Scientist: A lone arginine stands among the methionines, leucines and aspartates of this site on isocitrate lyase from Alphaproteobacteria.

The target sequence is: MIGLPDGVRVYLAAGRTDLRRGIDGLAAQIQTVLCQDPFSGHLFVFRGRSSHTIKVLMYDTTGFLLMQKRLTEGKFIWPSPADGIVTISRAQMSLLVDGLDWRAAKTKPIAKPLFIV

The starting design, a 72-residue minibinder, is: SPKRLTKARRKRVFKEMREFFKKNPKFRKFFEDNEDKFEEFIENLPEDVSPTEAQILMMIEMARLAREAAAQ

Structure prediction before any mutation:
């Protein structure tokens, strides 16, 4: 599966985000800083200042779903602040959420195993 | 992928997502009405999907089904 179902896109908010803001603050950031619609049903991913925590925000017609993941070791690989907002594929999301280098999947087809123990 | 979706991990992910959805009464009812679809969804995920990705994919699937049901 190359794309996400129903045209759902995954957006990364480049740089660092104050994850203490909660749902309302993150939704406001989507509107005002990223110039995107927080009610679109797309997935918006934010990395905290510590670099080892992300939050994932999505609207599902009845409300916002907010999920958090914190790495016990390492940092999430993230676009620089200059990139603003970045769209990633499902394959890239799979690597990103496990703290792996998702940019390798973006730059060229990879034939070698991505298995990490 | 650092971890495989074994049968045990699929059950754990499903249980965790059930509790996540049940925190909101609207999601709870929708989840309960469609529990067999979510169970089938998690069971059909490729084994190389990590548990974290499985949780996110279930969140997306909930939104997809909810949007589909709301469409007139």
């Amino acid at each position: 599966m190359i794309g996400l179902p129903d045209g759902v896109r995954v957006y990364l908010a480049a740089g660092r985000t104050d994850l203490r803001r909660g749902i309302d603050g993150l939704a406001a950031q989507i509107q005002t800083v990223l110039c995107q619609d927080p009610f679109s049903g797309h997935l918006f991913v934010f990395r905290g200042r510590s670099s080892h925590t992300i939050k994932v925000l999505m609207y599902d017609t009845t409300g916002f779903l907010l999920m958090q993941k914190r790495l016990t070791e390492g940092k999430f690989i993230w676009p620089s602040p200059a990139d603003g907002i970045v769209t990633i594929s499902r394959a890239q999301m799979s690597l990103l959420v496990d703290g792996l280098d998702w940019r390798a999947a973006k730059t060229k087809p990879i034939a070698k195993p991505l298995f990490i123990v | 992928s650092p971890k495989r979706l074994t049968k045990a991990r699929r059950k754990r992910v499903f249980k965790e997502m059930r509790e996540f959805f049940k925190k909101n009464p609207k999601f709870r009812k929708f989840f309960e009405d469609n529990e067999d679809k979510f169970e089938e969804f998690i069971e059909n995920l490729p084994e190389d999907v990590s548990p974290t990705e499985a949780q996110i994919l279930m969140m997306i699937e909930m939104a997809r089904l909810a949007r589909e049901a709301a469409a007139q």

What does Ser1Thr in the binder do?

Colleague: Predicted binding is essentially unchanged, so the starting design stays. Every structure and outcome here is computed, with nothing measured. The replacement adds a methyl group in the binder's opening loop, but neither version has a reliable placement on the target from which to read contacts.

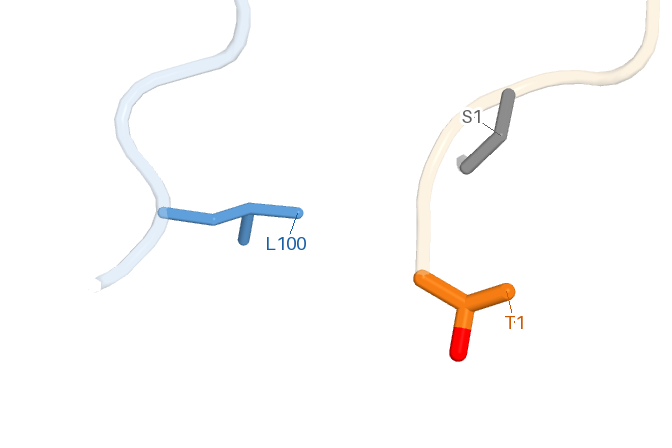
Ser1Thr is shown with target Leu100, with the old side chain in gray, the new one in orange and the target residue in blue. Each close-up shows one of several predicted models, with close polar atoms joined by dashes; the description keeps to bonds found in a majority of the models.

Scientist: What about Leu57His, in the binder's third helix?

Colleague: It ranks lower and is dropped. A hydrophobic side chain becomes a more polar ring, but the binder's position is uncertain before and after, so contacts cannot explain the decline.

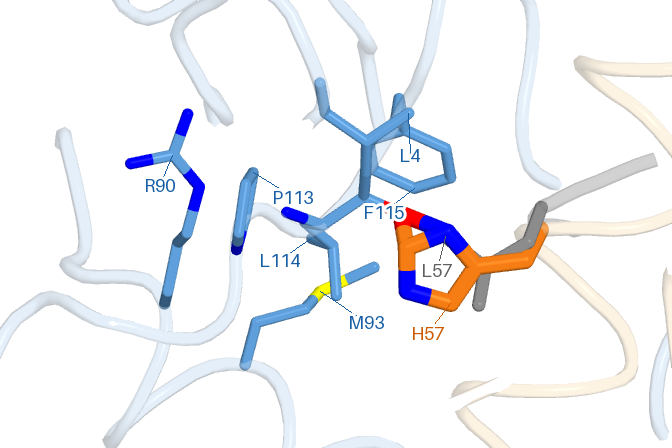
Leu57His is shown with target residues including Leu4, Arg90 and Met93.

Scientist: And Lys3Arg, in the opening loop?

Colleague: The predicted effect is strongly positive, making this the best design so far. The complex now has a well-defined arrangement. Binder Arg3 forms a salt bridge with target Asp98, hydrogen-bonds to the side chain and backbone of target Ser94, and rests against target Leu100. Lysine carries the same charge, so the advantage probably lies in arginine's broad guanidinium group, which can engage several acceptors at once.

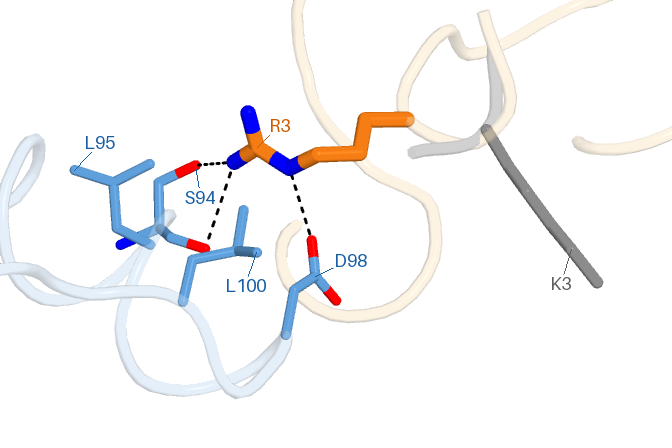
Lys3Arg is shown with target Ser94, Leu95, Asp98 and Leu100.

Scientist: With Arg3 in place, how does Ile56Thr fare?

Colleague: It comes out far behind in the prediction. Ile56, on the binder's third helix, lies against target Met93 and Val97, whereas the threonine variant has no dependable placement. A smaller, polar side chain probably covers that hydrophobic patch poorly, and isoleucine stays.

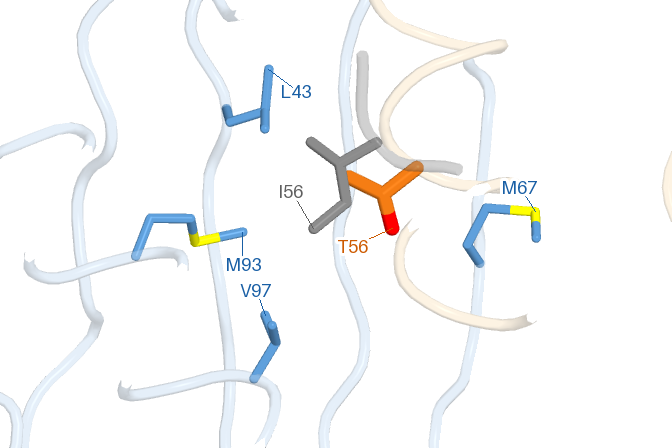
Ile56Thr is shown with target Leu43, Met67, Met93 and Val97.

Scientist: What happens with Phe20Tyr, in the first helix?

Colleague: Predicted binding is reduced, so phenylalanine remains. Binder Phe20 contacts Leu65, Leu66 and Met67 on a target strand. Tyrosine keeps both leucines and adds a hydrogen bond to the Leu66 backbone, but loses Met67. The new bond may not repay the lost packing and the cost of taking a hydroxyl out of water.

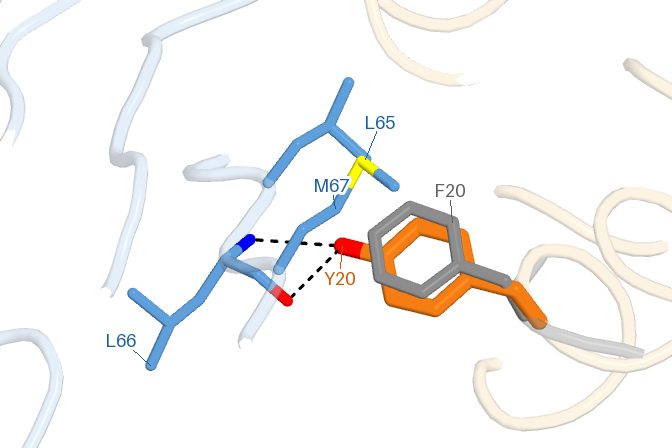
Phe20Tyr is shown with target Leu65, Leu66 and Met67.

Scientist: And Met59Tyr, in the third helix?

Colleague: That is computed to be highly unfavorable and is discarded. Binder Met59 nestles among target Met58, Leu65 and Met67; with tyrosine, the arrangement of the complex becomes uncertain. A flexible methionine may fit where a rigid, bulky ring cannot.

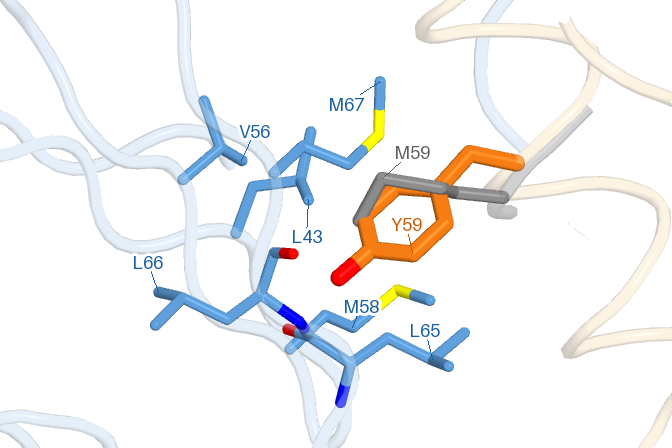
Met59Tyr is shown with target residues including Met58, Leu65 and Met67.

Scientist: How does Ile56Met compare?

Colleague: It ranks far lower than the best design so far. Isoleucine's packing against target Met93 and Val97 again gives way to an unreliable placement. Since methionine and threonine both fall short, this position seems to need isoleucine's shape as well as its hydrophobicity.

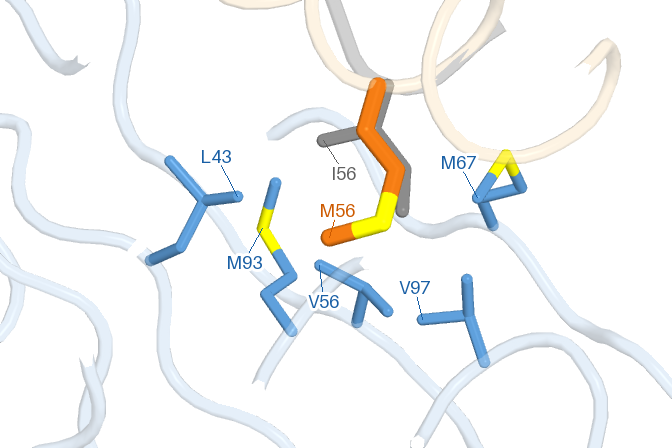
Ile56Met is shown with target Leu43, Val56, Met67, Met93 and Val97.

Scientist: What about Ser50Val, in the loop before the third helix?

Colleague: The predicted effect is negative, and serine stays. Binder Ser50 hydrogen-bonds to target Asp98, while valine, lacking a hydroxyl, only grazes target Ser94, Val97 and Asp98. Elsewhere, binder Pro46 gains contact with target Ile2, and binder Leu57 loses target Arg90. The missing hydrogen bond is a likely cause.

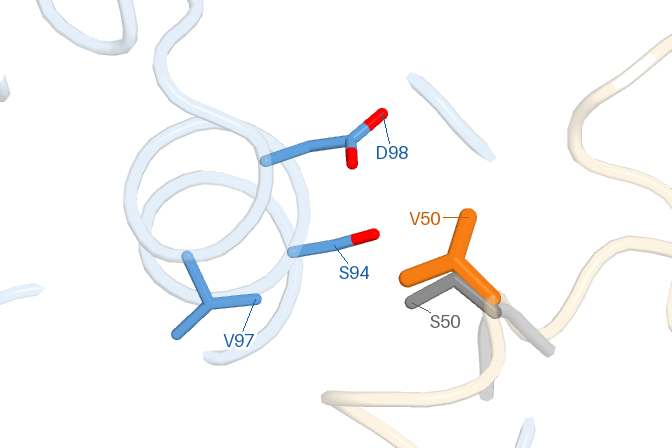
Ser50Val is shown with target Ser94, Val97 and Asp98.

Scientist: And next door, Val49Gln?

Colleague: This variant comes out behind in the prediction and is set aside. Binder Val49 only brushes target Arg90, and glutamine makes similarly faint contact with target Met1 and Arg90. These contacts offer no clear explanation.

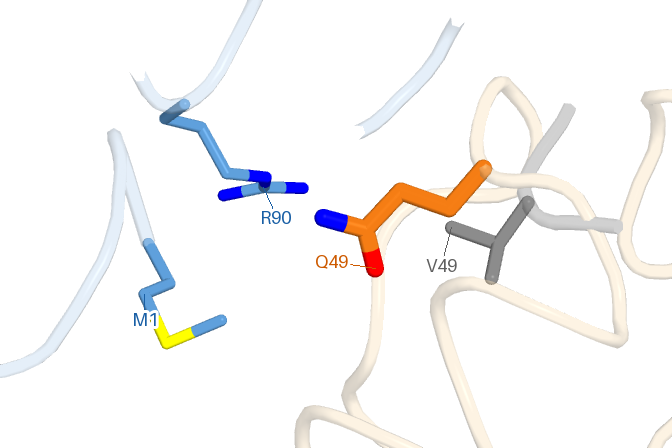
Val49Gln is shown with target Met1 and Arg90.

Scientist: What does Glu53Arg do in the third helix?

Colleague: Predicted binding is sharply reduced, so glutamate is retained. Binder Glu53 makes a salt bridge with target Arg90, and both touches and hydrogen-bonds to target Ser94. The arginine variant cannot be placed with confidence. Reversing the charge plausibly turns attraction to Arg90 into repulsion.

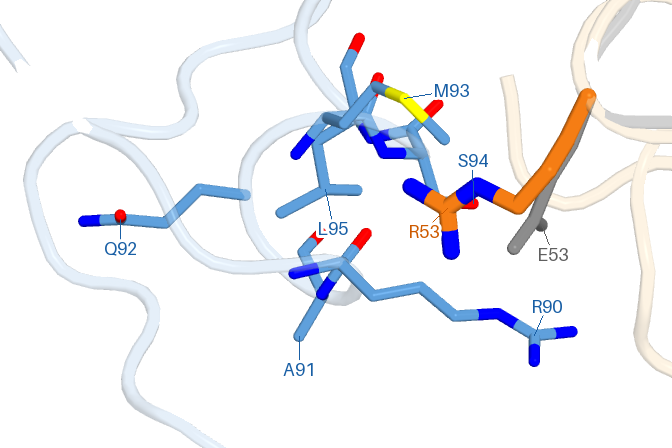
Glu53Arg is overlaid on the earlier design's pose, with target residues including Arg90, Met93 and Ser94.

Scientist: Farther along that helix, what about Ile60Met?

Colleague: It ranks much lower and is not kept. Binder Ile60 sits against target Pro5, Val8 and Leu43, but methionine leaves the complex poorly defined. As at binder position 56, a compact, branched side chain may fit better than a longer, flexible one.

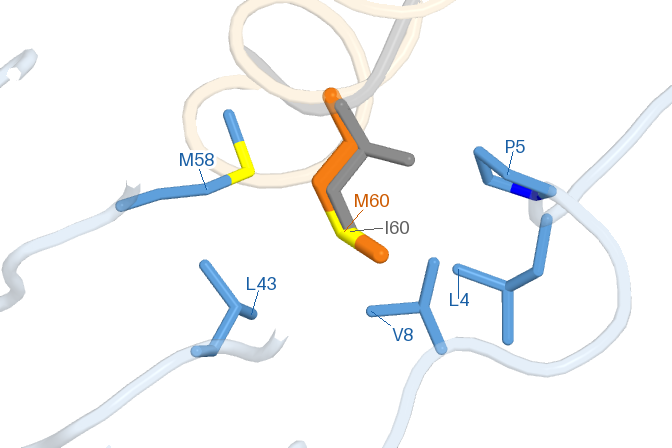
Ile60Met is shown with target Leu4, Pro5, Val8, Leu43 and Met58.

Scientist: And Ala63Lys, on the same helix?

Colleague: Predicted binding is improved, and Lys63 joins Arg3 in the best design so far. Lysine keeps alanine's contacts with target Met58 and Asp60, adding a salt bridge to target Asp6 and a hydrogen bond to the backbone of target Gly41. Its reach and charge probably suit this acidic area. Packing also shifts: binder Glu53 moves from target Ser94 to Met93, binder Leu57 gains target Pro5, and binder Ile60 loses target Leu43.

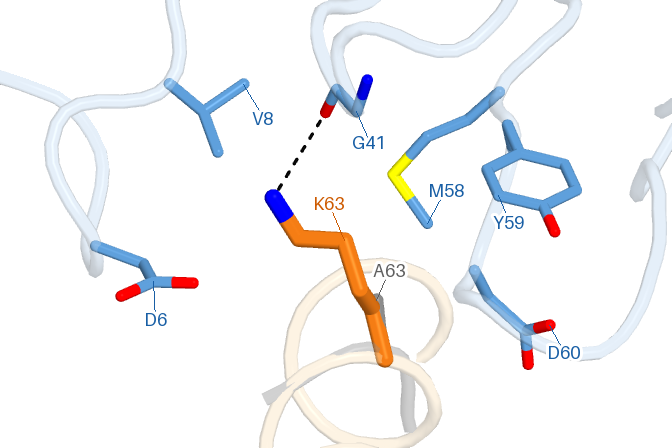
Ala63Lys is shown with target residues including Asp6, Gly41, Met58 and Asp60.

Scientist: What follows from Lys63His?

Colleague: The predicted effect is strongly negative, so lysine stays. Histidine still contacts target Met58 and Asp60 and bonds to the backbone of target Tyr59, but gives up the links to Asp6 and Gly41. Binder Ile60 regains target Leu43, while binder Glu53 and Leu57 lose target Met93 and Pro5, respectively. Binder Thr52 also loses its hydrogen bond to target Asp98. The shorter, mostly neutral ring may both miss lysine's partners and disturb the helix's seating.

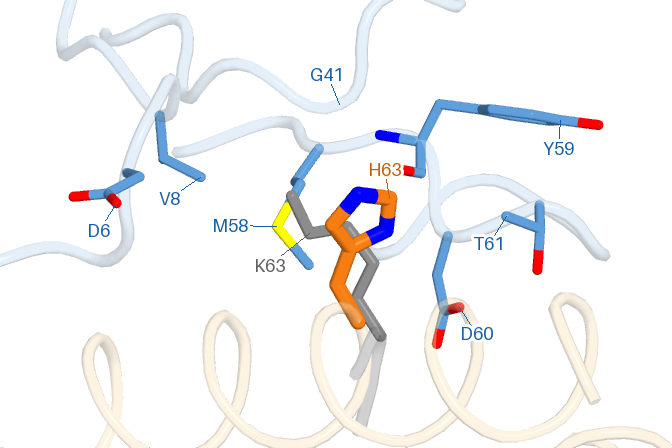
Lys63His is shown with target residues including Asp6, Gly41, Met58, Tyr59 and Asp60.

Scientist: How does Glu53Ile fare?

Colleague: It is computed to be very unfavorable and is dropped. Glutamate pairs with target Arg90, hydrogen-bonds to Ser94 and leans on Met93, whereas isoleucine yields no trustworthy arrangement. With both a positive and a neutral replacement far behind, losing glutamate's polar interactions seems a better explanation than repulsion alone.

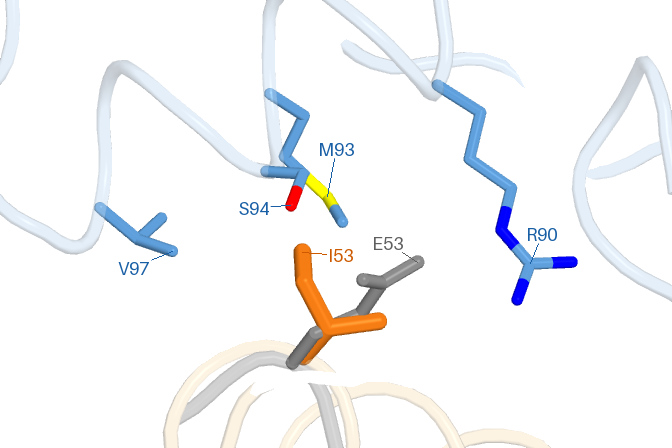
Glu53Ile is overlaid on the earlier design's pose, with target Arg90, Met93, Ser94 and Val97.

Scientist: What about Phe27His, in the second helix?

Colleague: It comes out ahead in the prediction and is carried forward. Phenylalanine lies against target Asp60, Gly63, Phe64 and Leu65. Histidine keeps the packing with Asp60 and Leu65 and adds hydrogen bonds to target Asp60 and Thr62, while binder Ile56 gains target Leu43. A ring that can hydrogen-bond probably suits this polar turn better.

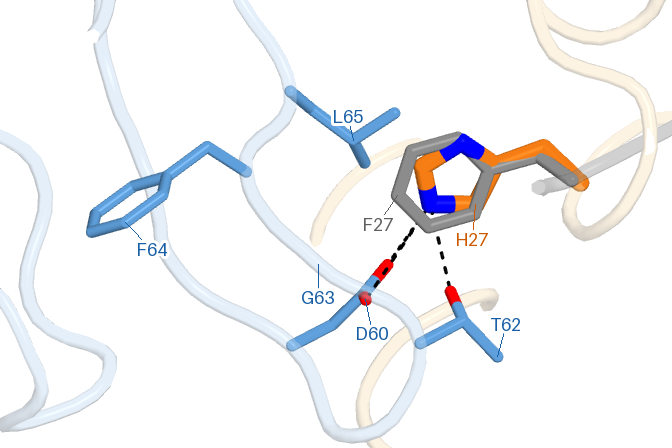
Phe27His is shown with target Asp60, Thr62, Gly63, Phe64 and Leu65.

Scientist: And Gln55Tyr, in the third helix?

Colleague: Predicted binding is greatly reduced, so glutamine stays. Binder Gln55 rests against target Met67, and the tyrosine variant has no reliable placement. The ring may be too bulky there, though no contact establishes that.

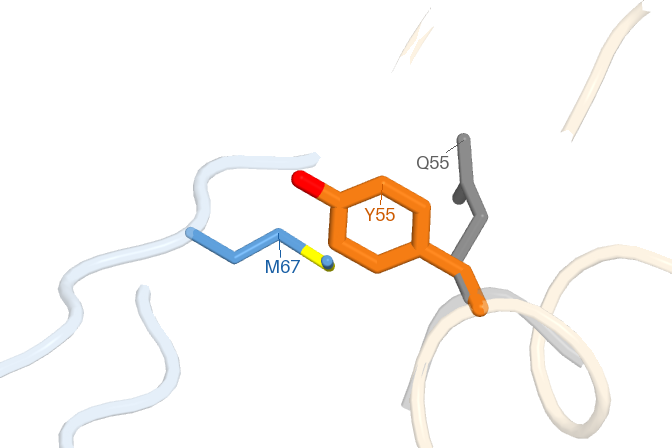
Gln55Tyr is overlaid on the earlier design's pose, with target Met67.

Scientist: Which design is best overall?

Colleague: The one carrying Lys3Arg/Phe27His/Ala63Lys, which ranks far higher than the start and has a confidently predicted interface.

Its sequence is: SPRRLTKARRKRVFKEMREFFKKNPKHRKFFEDNEDKFEEFIENLPEDVSPTEAQILMMIEMKRLAREAAAQ

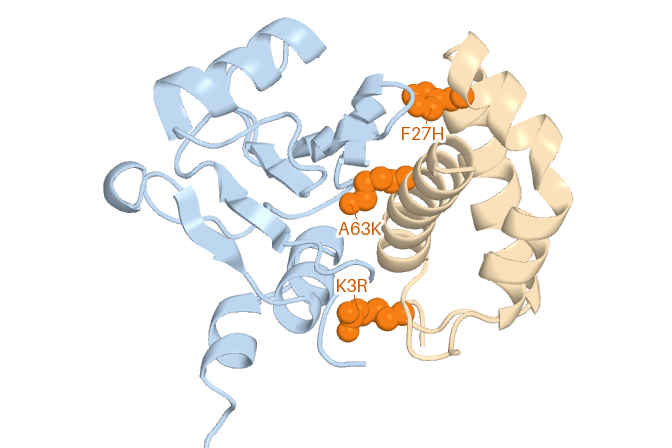
The final complex is shown with the target in pale blue, the binder in pale orange and the side chains that differ from the start as orange spheres.

Scientist: So what does this target want from a binder?

Colleague: The predictions favor a closely fitted hydrophobic center. Binder Phe20 and Met59 cover target Leu65 and Met67, binder Ile56 meets target Leu43, Met93 and Val97, and binder Ile60 meets target Leu4, Pro5 and Val8.

Around it, they favor matched polar groups on the binder: Arg3 and Ser50 for target Asp98, Glu53 for target Arg90, and His27 for target Asp60 and Thr62. Binder Lys63 reaches the backbone of target Gly41, although in the final model the salt bridge to target Asp6 comes from binder Arg67.

They disfavor tyrosine at binder positions 20, 55 and 59, methionine for either central isoleucine, threonine at 56, glutamine at 49, histidine at 57 or 63, and removing the hydroxyl at 50 or the negative charge at 53.